Designing a minibinder against a DUF4265 domain-containing protein

The starting design was a 77-residue minibinder that met its target, a DUF4265 domain-containing protein from Actinomycetes, with two helices and a loop. Nothing here was measured: the structures and the effects of every substitution came from a structure prediction model.

Target sequence: MTQDAVHPEPVWRERSDFIIGAPLPEPGRSEQLWARRLGEHRFEVCCVPFFLYDVALGDVVTTDAAYDLVEVRVRSGRSVLRAWFGESPLGRAERDAVAADLAAAGGLLEWSSPNLLAVDAADAAVADAVTARLTAREDRGHLVFEVGSRPGGSSG

Starting binder sequence: MKEIRIPPKSKKSLAFQAAILLRKQGISYRVVKEVREELARILASSSVYEVVLTIDEDVEIEVKTEDGKIYREKVKR

A model of the two together, with the target as the first chain:
């Protein structure tokens, strides 16, 4: 049985009218993405990916016949960053404060679990502000973070 | 003591996955940050075949590259 990641509170819920699948690198894992249908197999991503790389909120993607993501056709220009809080000295209230600070910097947020936060940055200025805040927190031992998607090149 | 093997299925996530796995084993954020830095240095220069993290008195990093080179580094706990 495939273990699927789902988005209970997608940032663009009202814009979305469909769910597509995205195979993850780990065998048997998939991420379900909220999307707005643009054509028979063409969709705009309406949530902030938790595990998928190189796909961002607002990207236009294509799917196969089973509605599994195949290709990013048009990039939105947005970035995805993800923060993992597991084994952190921060309790729930402090993690919520970090999330609020990222939102104040312009980020759109989705929690995958109490330990994993996904952050959308609409443009380079917001991405820089979010990165600076995440870097400061990582340097203090509060979280680890990564870039899940960024404009203008391959991640990594 | 304890050995964690990370296959290089996604080079993009390798350092992040290593960080998470080490944190789940109780390794401090300082040590995790140093391991990520060492991995980033090695990954910048070559295609990675296999990463093994050994948790003992210290954290030992072994990276085997596609061309058969082996990099070994140690991070003090």
């Amino acid at each position: 049985m495939t273990q699927d990641a789902v988005h209970p509170e997608p940032v663009w819920r009202e814009r979305s009218d469909f769910i597509i699948g995205a195979p993850l690198p780990e065998p048997g894992r998939s991420e379900q993405l909220w999307a707005r249908r643009l054509g028979e197999h063409r969709f705009e991503v309406c949530c902030v990916p938790f595990f998928l790389y190189d796909v961002a909120l607002g990207d236009v993607v294509t799917t196969d016949a089973a509605y599994d993501l195949v290709e990013v056709r048009v990039r939105s220009g947005r970035s995805v960053l993800r923060a993992w809080f597991g084994e952190s000295p921060l309790g729930r209230a402090e993690r919520d404060a970090v999330a609020a600070d990222l939102a104040a910097a312009g980020g759109l947020l989705e929690w995958s679990s109490p330990n994993l936060l996904a952050v959308d940055a609409a443009d380079a200025a917001v991405a820089d502000a979010v990165t600076a805040r995440l870097t400061a927190r990582e340097d203090r031992g509060h979280l680890v973070f990564e870039v899940g998607s960024r404009p203008g090149g391959s991640s990594g | 003591m304890k050995e964690i093997r990370i296959p290089p299925k996604s080079k993009k996530s390798l350092a992040f996955q290593a960080a998470i796995l080490l944190r789940k084993q109780g390794i401090s954020y300082r040590v995790v940050k140093e391991v990520r830095e060492e991995l980033a240095r090695i990954l910048a220069s070559s295609s990675v075949y296999e990463v093994v993290l050994t948790i003992d008195e210290d954290v030992e990093i072994e990276v085997k590259t596609e061309d058969g080179k082996i990099y070994r580094e140690k991070v003090k706990r």

On the binder's first helix, Phe16, Ile20, Arg23 and Lys24 gathered around the target's Trp84. The preceding loop placed Ser10, Lys12 and Ser13 against the target's Pro25, Asp54 and Tyr53, respectively. On the second helix, Tyr29 lay against target loops, while Lys33 and Arg36 formed salt bridges with the target's Asp139 and Glu138. Each trial altered the binder and was compared with the best design so far, initially this one.

Trial 1. Phe16Tyr caused a large decrease in predicted affinity. Phe16 had packed against the target's Trp84, Val144, Phe145 and Glu146, all on strands, and the variant could not be placed reliably. Tyrosine adds only a hydroxyl, which suggests that this site suited a wholly nonpolar ring.

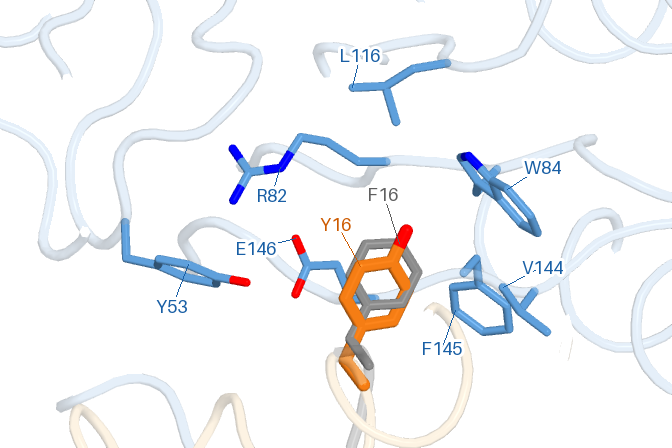
Phe16Tyr on the earlier pose near the target's Trp84, Val144 and Glu146, with the old side chain gray, the new one orange and target residues blue. Each close-up shows one of several predicted models, with close polar atoms joined by dashes; the text counts only contacts that most of the models share.

Trial 2. Lys12Pro was predicted to be deleterious. The loop lysine had formed a salt bridge with the target's Asp54 and rested against its Ser155. Proline has no charge and restricts the backbone, and either property might explain why no clear binding mode emerged.

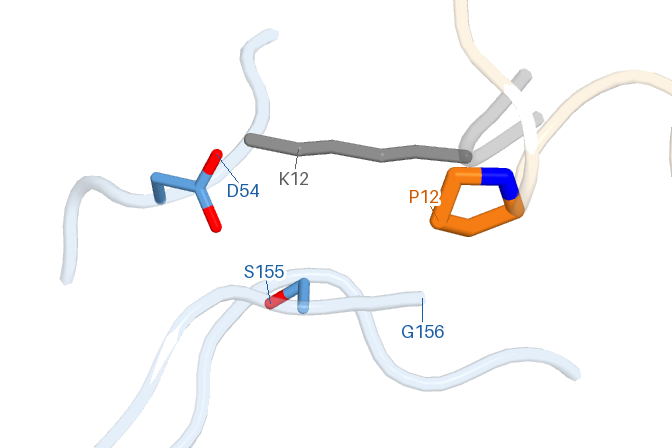
Lys12Pro overlaid on the earlier pose, with the target's Asp54 and Ser155.

Trial 3. Tyr29Asp came out far behind in the prediction. Tyr29 had hydrogen-bonded to the backbone of the target's Gly86 and lain against its Ser88, Gly141, His142 and Leu143. The variant's position was uncertain, plausibly because a short, charged side chain could not replace the broad ring and its hydroxyl.

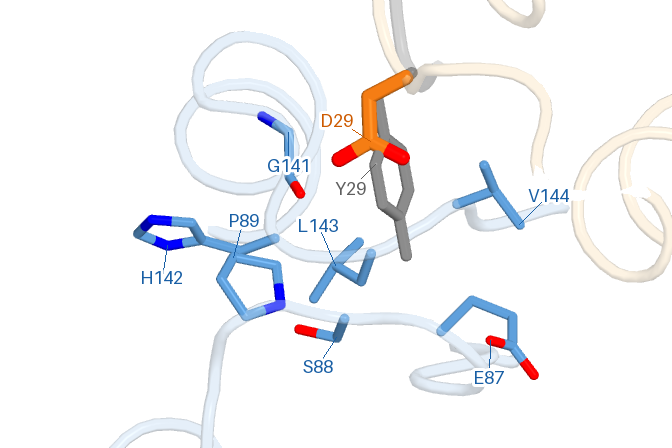
Tyr29Asp on the earlier pose, beside the target's Ser88, His142 and Leu143.

Trial 4. Together, Lys12His, Phe16Leu and Tyr29Phe decreased predicted affinity and left the docking unresolved. They removed the lysine paired with the target's Asp54, the ring against its Trp84 and the tyrosine hydroxyl near its Gly86. Each change was fairly conservative, and their effects could not be separated.

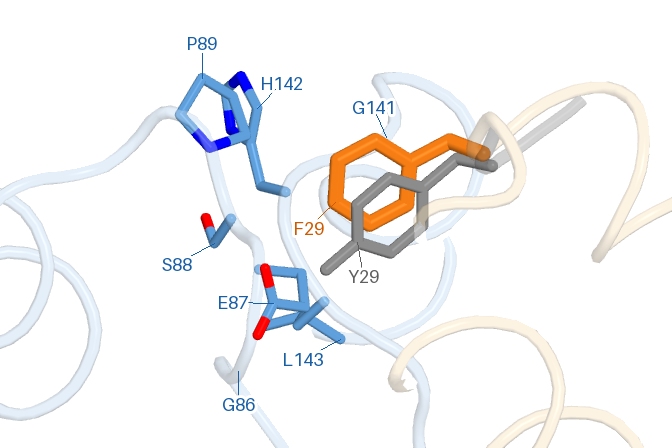
Tyr29Phe superimposed on the earlier pose, with the target's Gly86, Ser88 and His142.

Trial 5. With Lys12Tyr, the design fell behind in the prediction and had no dependable placement. Tyrosine offers ample packing surface but cannot form a salt bridge with the target's Asp54. Since two very different neutral residues had now each fared poorly here, the positive charge probably mattered.

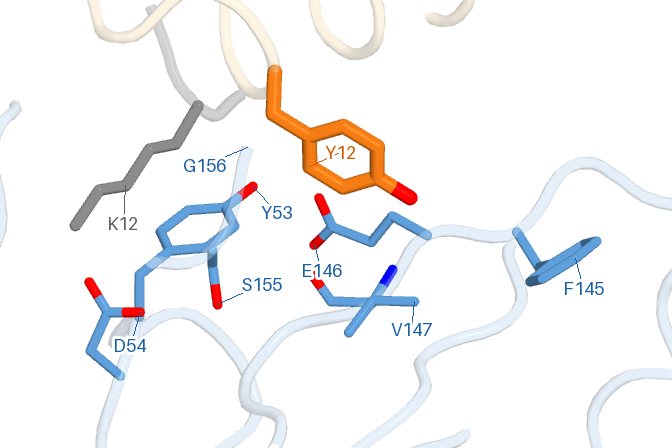
Lys12Tyr on the earlier pose, near the target's Tyr53, Asp54 and Ser155.

Trial 6. Predicted affinity decreased with Ile20Trp. Ile20, one helical turn beyond Phe16, had packed against the target's Trp84. A second indole might have stacked there, but the model found no convincing arrangement, perhaps because the space fitted only a smaller hydrophobic group.

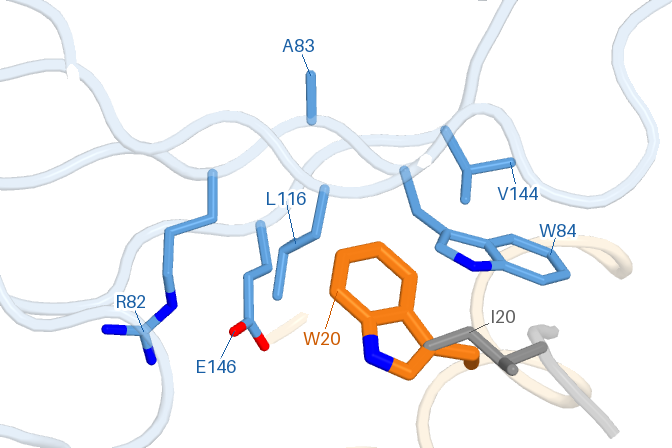
Ile20Trp with the target's Arg82, Trp84 and Leu116.

Trial 7. The combination of Ala19Leu, Ile20Phe and Arg23Met was predicted to be strongly deleterious. In the first helix, Ala19 had made no consistent contact, Ile20 and Arg23 had touched the target's Trp84, and Arg23 had also hydrogen-bonded to the backbone of its Glu87. Crowding or the loss of that bond could explain the poorly defined complex, though no substitution was isolated.

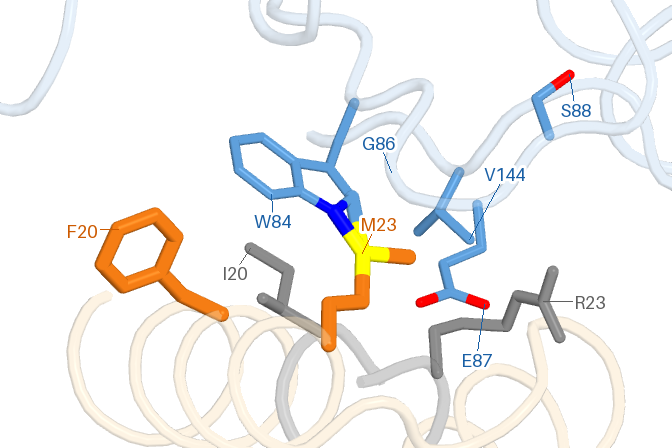
Arg23Met and Ile20Phe near the target's Trp84 and Glu87.

Trial 8. Ser13Asp lowered predicted affinity. The small loop serine had sat against the target's Tyr53, whereas the variant had no trustworthy pose. Aspartate may have been too large for the spot, and its charge may also have been unwelcome near the target's Glu146.

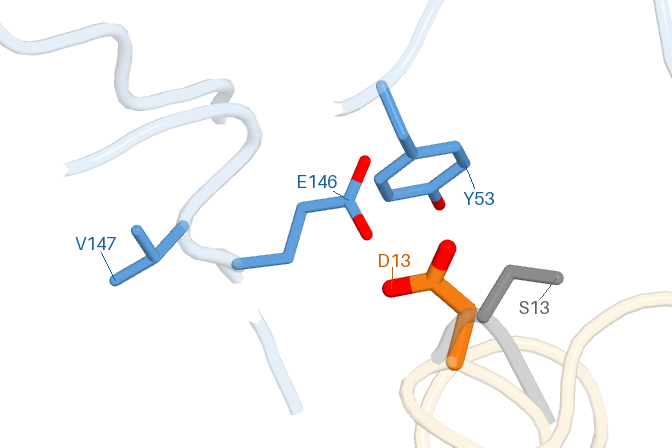
Ser13Asp laid over the earlier pose, with the target's Tyr53 and Glu146.

Trial 9. Lys9Glu, Ser13Lys and Arg36Glu together produced a steep drop in predicted affinity, with no settled binding mode. Lys9 had had no regular partner, and Ser13 had touched the target's Tyr53. Arg36 had paired with the target's Glu138 and hydrogen-bonded to the backbone of its Phe145. Reversing that charge could have brought repulsion, but the long lysine at position 13 was also a possible cause.

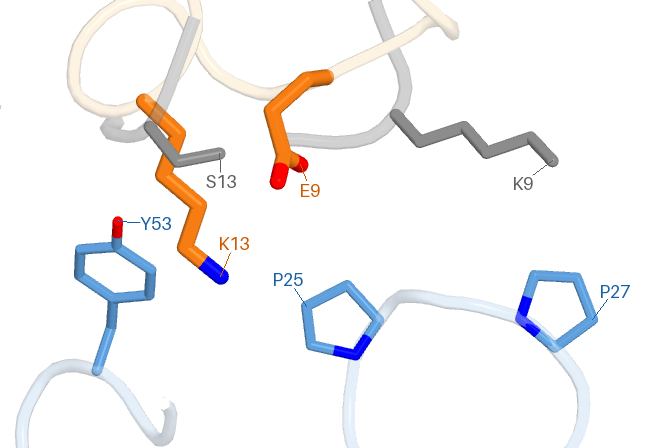
Ser13Lys and Lys9Glu on the earlier pose, near the target's Pro25, Pro27 and Tyr53.

Trial 10. Ala15Arg brought a large increase in predicted affinity. Ala15, in the first helix, had made no lasting contact, while arginine reached far enough to brush Ser155 and Gly156 at the target's C-terminus. Its positive charge may have suited this generally acidic target, although such light contact did not fully explain the gain. This variant became the best design so far.

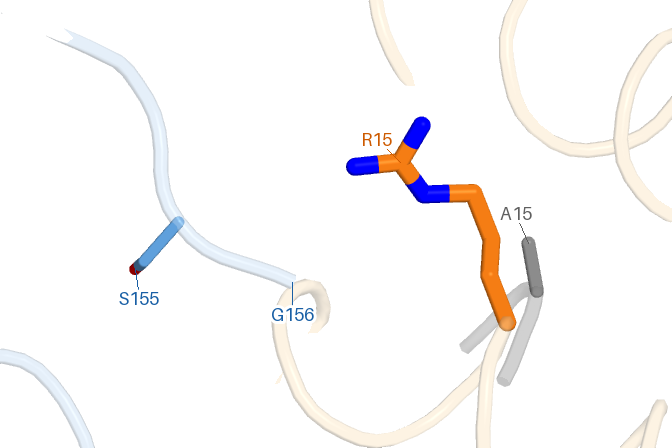
Ala15Arg with the target's Ser155 and Gly156.

Trial 11. Ser13Ile, made on the Arg15 design, came out far behind in the prediction. Serine had still rested on the target's Tyr53, but with isoleucine the binder's location became unclear. Acidic and hydrophobic replacements had now each done worse, pointing to bulk as the likely shared problem.

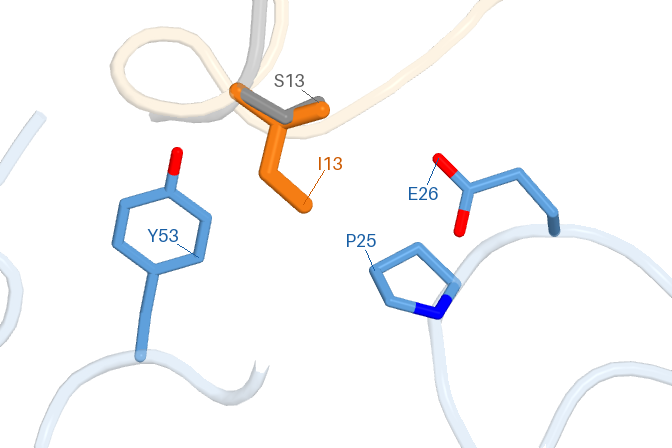
Ser13Ile on the earlier pose, beside the target's Pro25, Glu26 and Tyr53.

Trial 12. Predicted affinity fell sharply with Ala19Ile. In the best design so far, Ala19 packed against the target's Val144. The variant yielded no reliable complex, suggesting that a methyl group already filled the gap and that a branched side chain held the helix away.

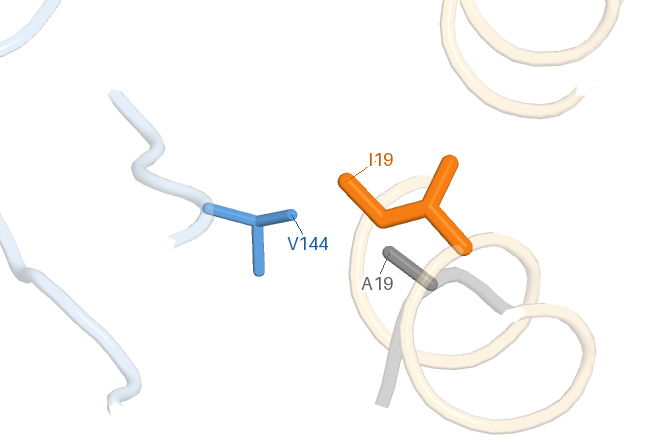
Ala19Ile next to the target's Val144.

Trial 13. Ser10Trp, Tyr29Phe and Val32Phe were jointly predicted to be highly deleterious. Ser10 had touched the target's Pro25, Tyr29 had covered its Gly141 through Val144, and Val32 had grazed that same valine. Two new bulky rings and a missing hydroxyl left the docking uncertain, with no way to tell which mattered most.

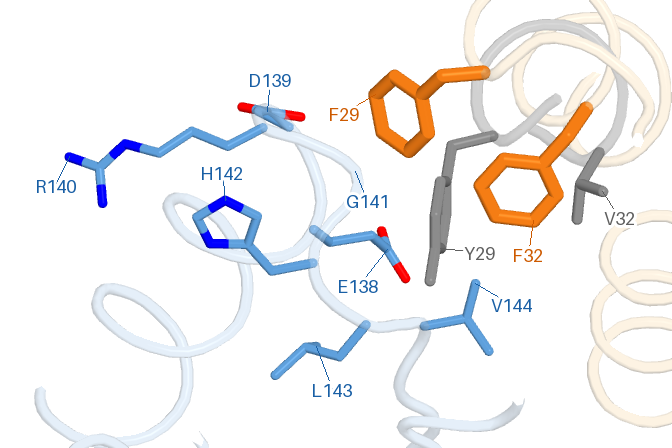
Tyr29Phe and Val32Phe alongside the target's Gly141, His142, Leu143 and Val144.

Trial 14. Ser13Gly came out ahead in the prediction. Where serine had packed against the target's Tyr53, glycine only lightly touched that residue and the target's Glu146 and Gly156. Removing the side chain may have let the loop sit closer or bend more easily, consistent with the losses seen for larger residues. Gly13 was carried forward with Arg15.

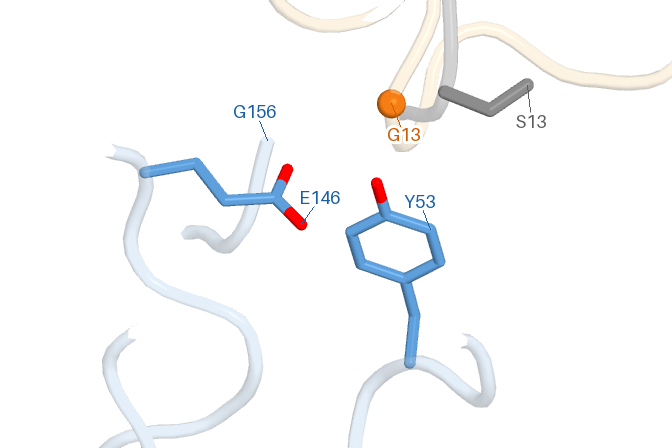
Ser13Gly with the target's Tyr53, Glu146 and Gly156.

Trial 15. A large decrease in predicted affinity followed Lys12Val, Ala19Val and Tyr29His. The set removed the salt bridge to the target's Asp54, added bulk against its Val144 and put a smaller, more polar ring by its Gly141 through Val144. No firm pose remained. Each position had already proved sensitive, so any of them could have contributed.

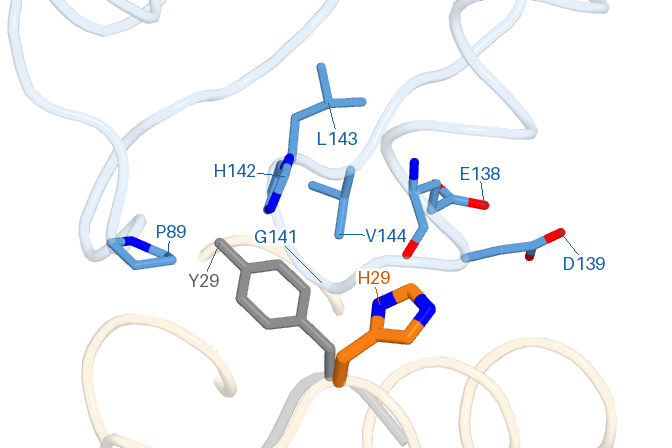
Tyr29His placed on the earlier pose, near the target's His142, Leu143 and Val144.

Trial 16. Phe16His was predicted to be very deleterious, and the model could not position the variant with assurance. Histidine kept a flat ring but offered polar nitrogens where phenylalanine had met the target's Trp84 and Val144. As with tyrosine, being aromatic was apparently not enough.

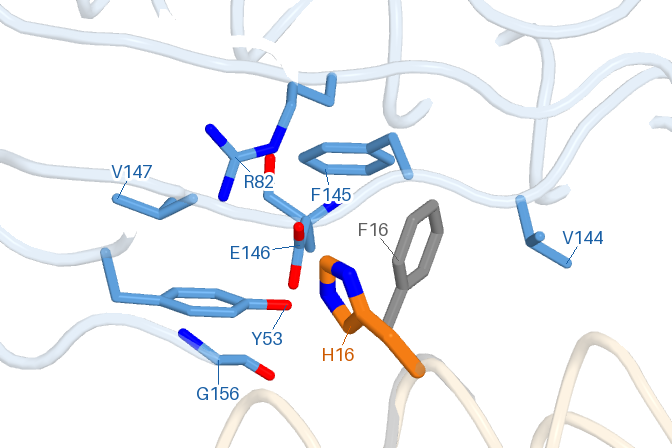
Phe16His on the earlier pose, with the target's Val144, Phe145 and Glu146.

Trial 17. Gln17Lys, Lys24Glu and Ile61Leu together increased predicted affinity. In the first helix, Lys17 lightly touched the target's Glu26, where glutamine had had no regular partner, and Glu24 packed on the target's Trp84 as lysine had. Position 61, in the binder's third strand, made no consistent target contact before or after. Meanwhile, Lys33 lost its salt bridge to the target's Asp139. Attraction between Lys17 and Glu26 may have helped, but no single substitution could be credited. All three were kept.

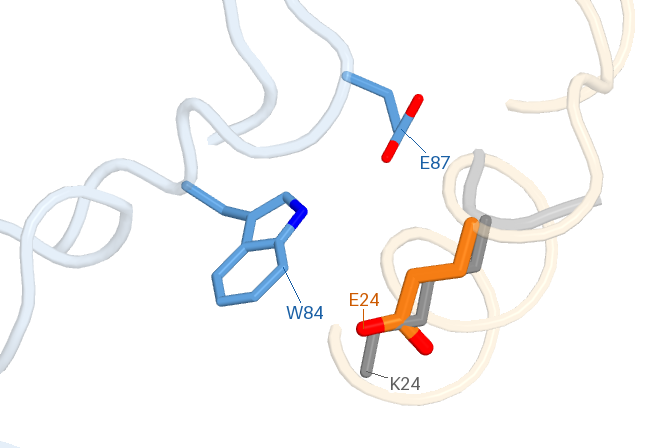
Lys24Glu with the target's Trp84 and Glu87.

Trial 18. The variant with Ser10Asp, Phe16Leu and Arg36Tyr came out far behind in the prediction. Ser10 had only skimmed the target's Pro25, but Phe16 now reached its Leu116 as well as its earlier partners, and Arg36 still held its Glu138 and the backbone of its Phe145. Losing the ring, the guanidinium group or both could account for the ill-defined placement.

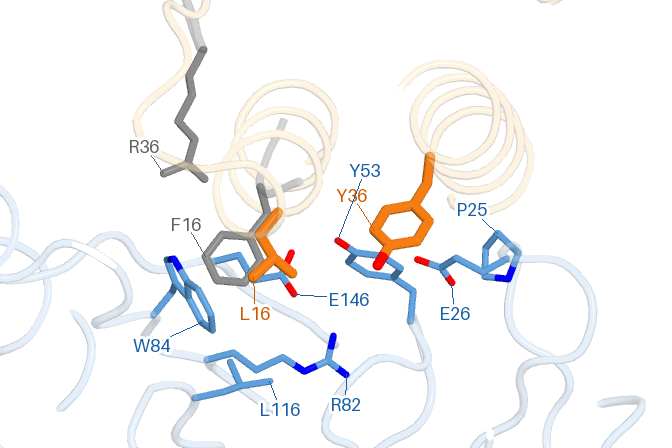
Phe16Leu and Arg36Tyr, with target residues including Tyr53, Trp84 and Leu116.

Trial 19. Phe16His, Lys17Arg and Arg36Asn greatly decreased predicted affinity and gave no credible pose. Arg17 kept the charge near the target's Glu26, while Asn36 could not form a salt bridge with its Glu138. Phe16His alone had already caused a large loss at the target's Trp84 patch, so little could be inferred about the other two.

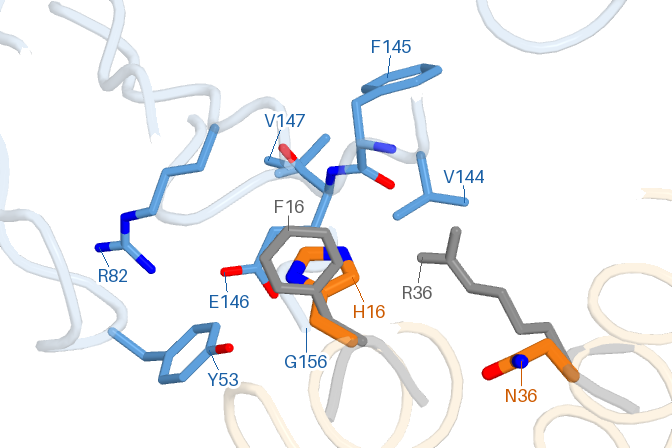
Phe16His and Arg36Asn on the earlier pose, with target residues including Arg82, Phe145 and Glu146.

The best design overall came from trial 17 and carried Ser13Gly, Ala15Arg, Gln17Lys, Lys24Glu and Ile61Leu. It was far ahead of the starting design in the prediction, and its interface was modelled with confidence.

Final binder sequence: MKEIRIPPKSKKGLRFKAAILLREQGISYRVVKEVREELARILASSSVYEVVLTIDEDVELEVKTEDGKIYREKVKR

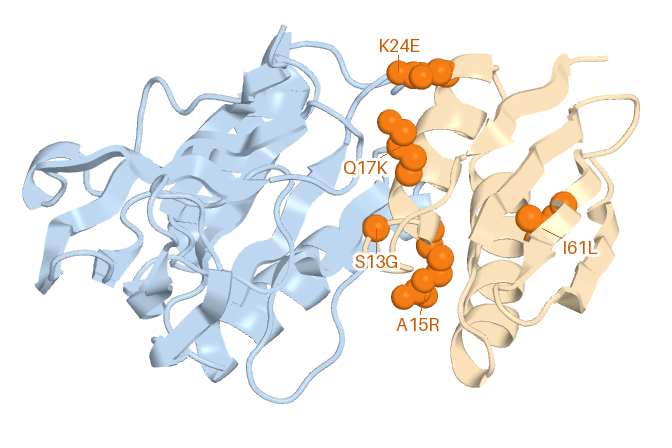
The whole final complex, with the target pale blue, the binder pale orange and the side chains that differ from the start as orange spheres.

For this target, the predictions favored a close-fitting hydrophobic centre. Binder position 16 did best as phenylalanine, against the target's Trp84, Leu116 and Val144 through Glu146. Beside it, they favored a small alanine at 19 against the target's Val144 and a medium-sized isoleucine at 20 against its Trp84. Tyrosine at 29 covered the target's Gly141 through Val144, although only aspartate was tried there in isolation.

Around this centre, the predictions favored long, positive side chains. The binder's Lys12 paired with the target's Asp54, and Arg15 hydrogen-bonded to the backbone of its Gly156 in the final model. Arg23 bonded to the backbone of the target's Glu87, and Arg36 to its Glu138 and the backbone of its Phe145, though these two were only ever replaced alongside other residues. Position 13 did best as glycine, and the salt bridge from Lys33 appeared dispensable. The predictions argued against polar rings at 16, added bulk at 13, 19 or 20, an acidic residue at 29 and loss of the positive charge at 12.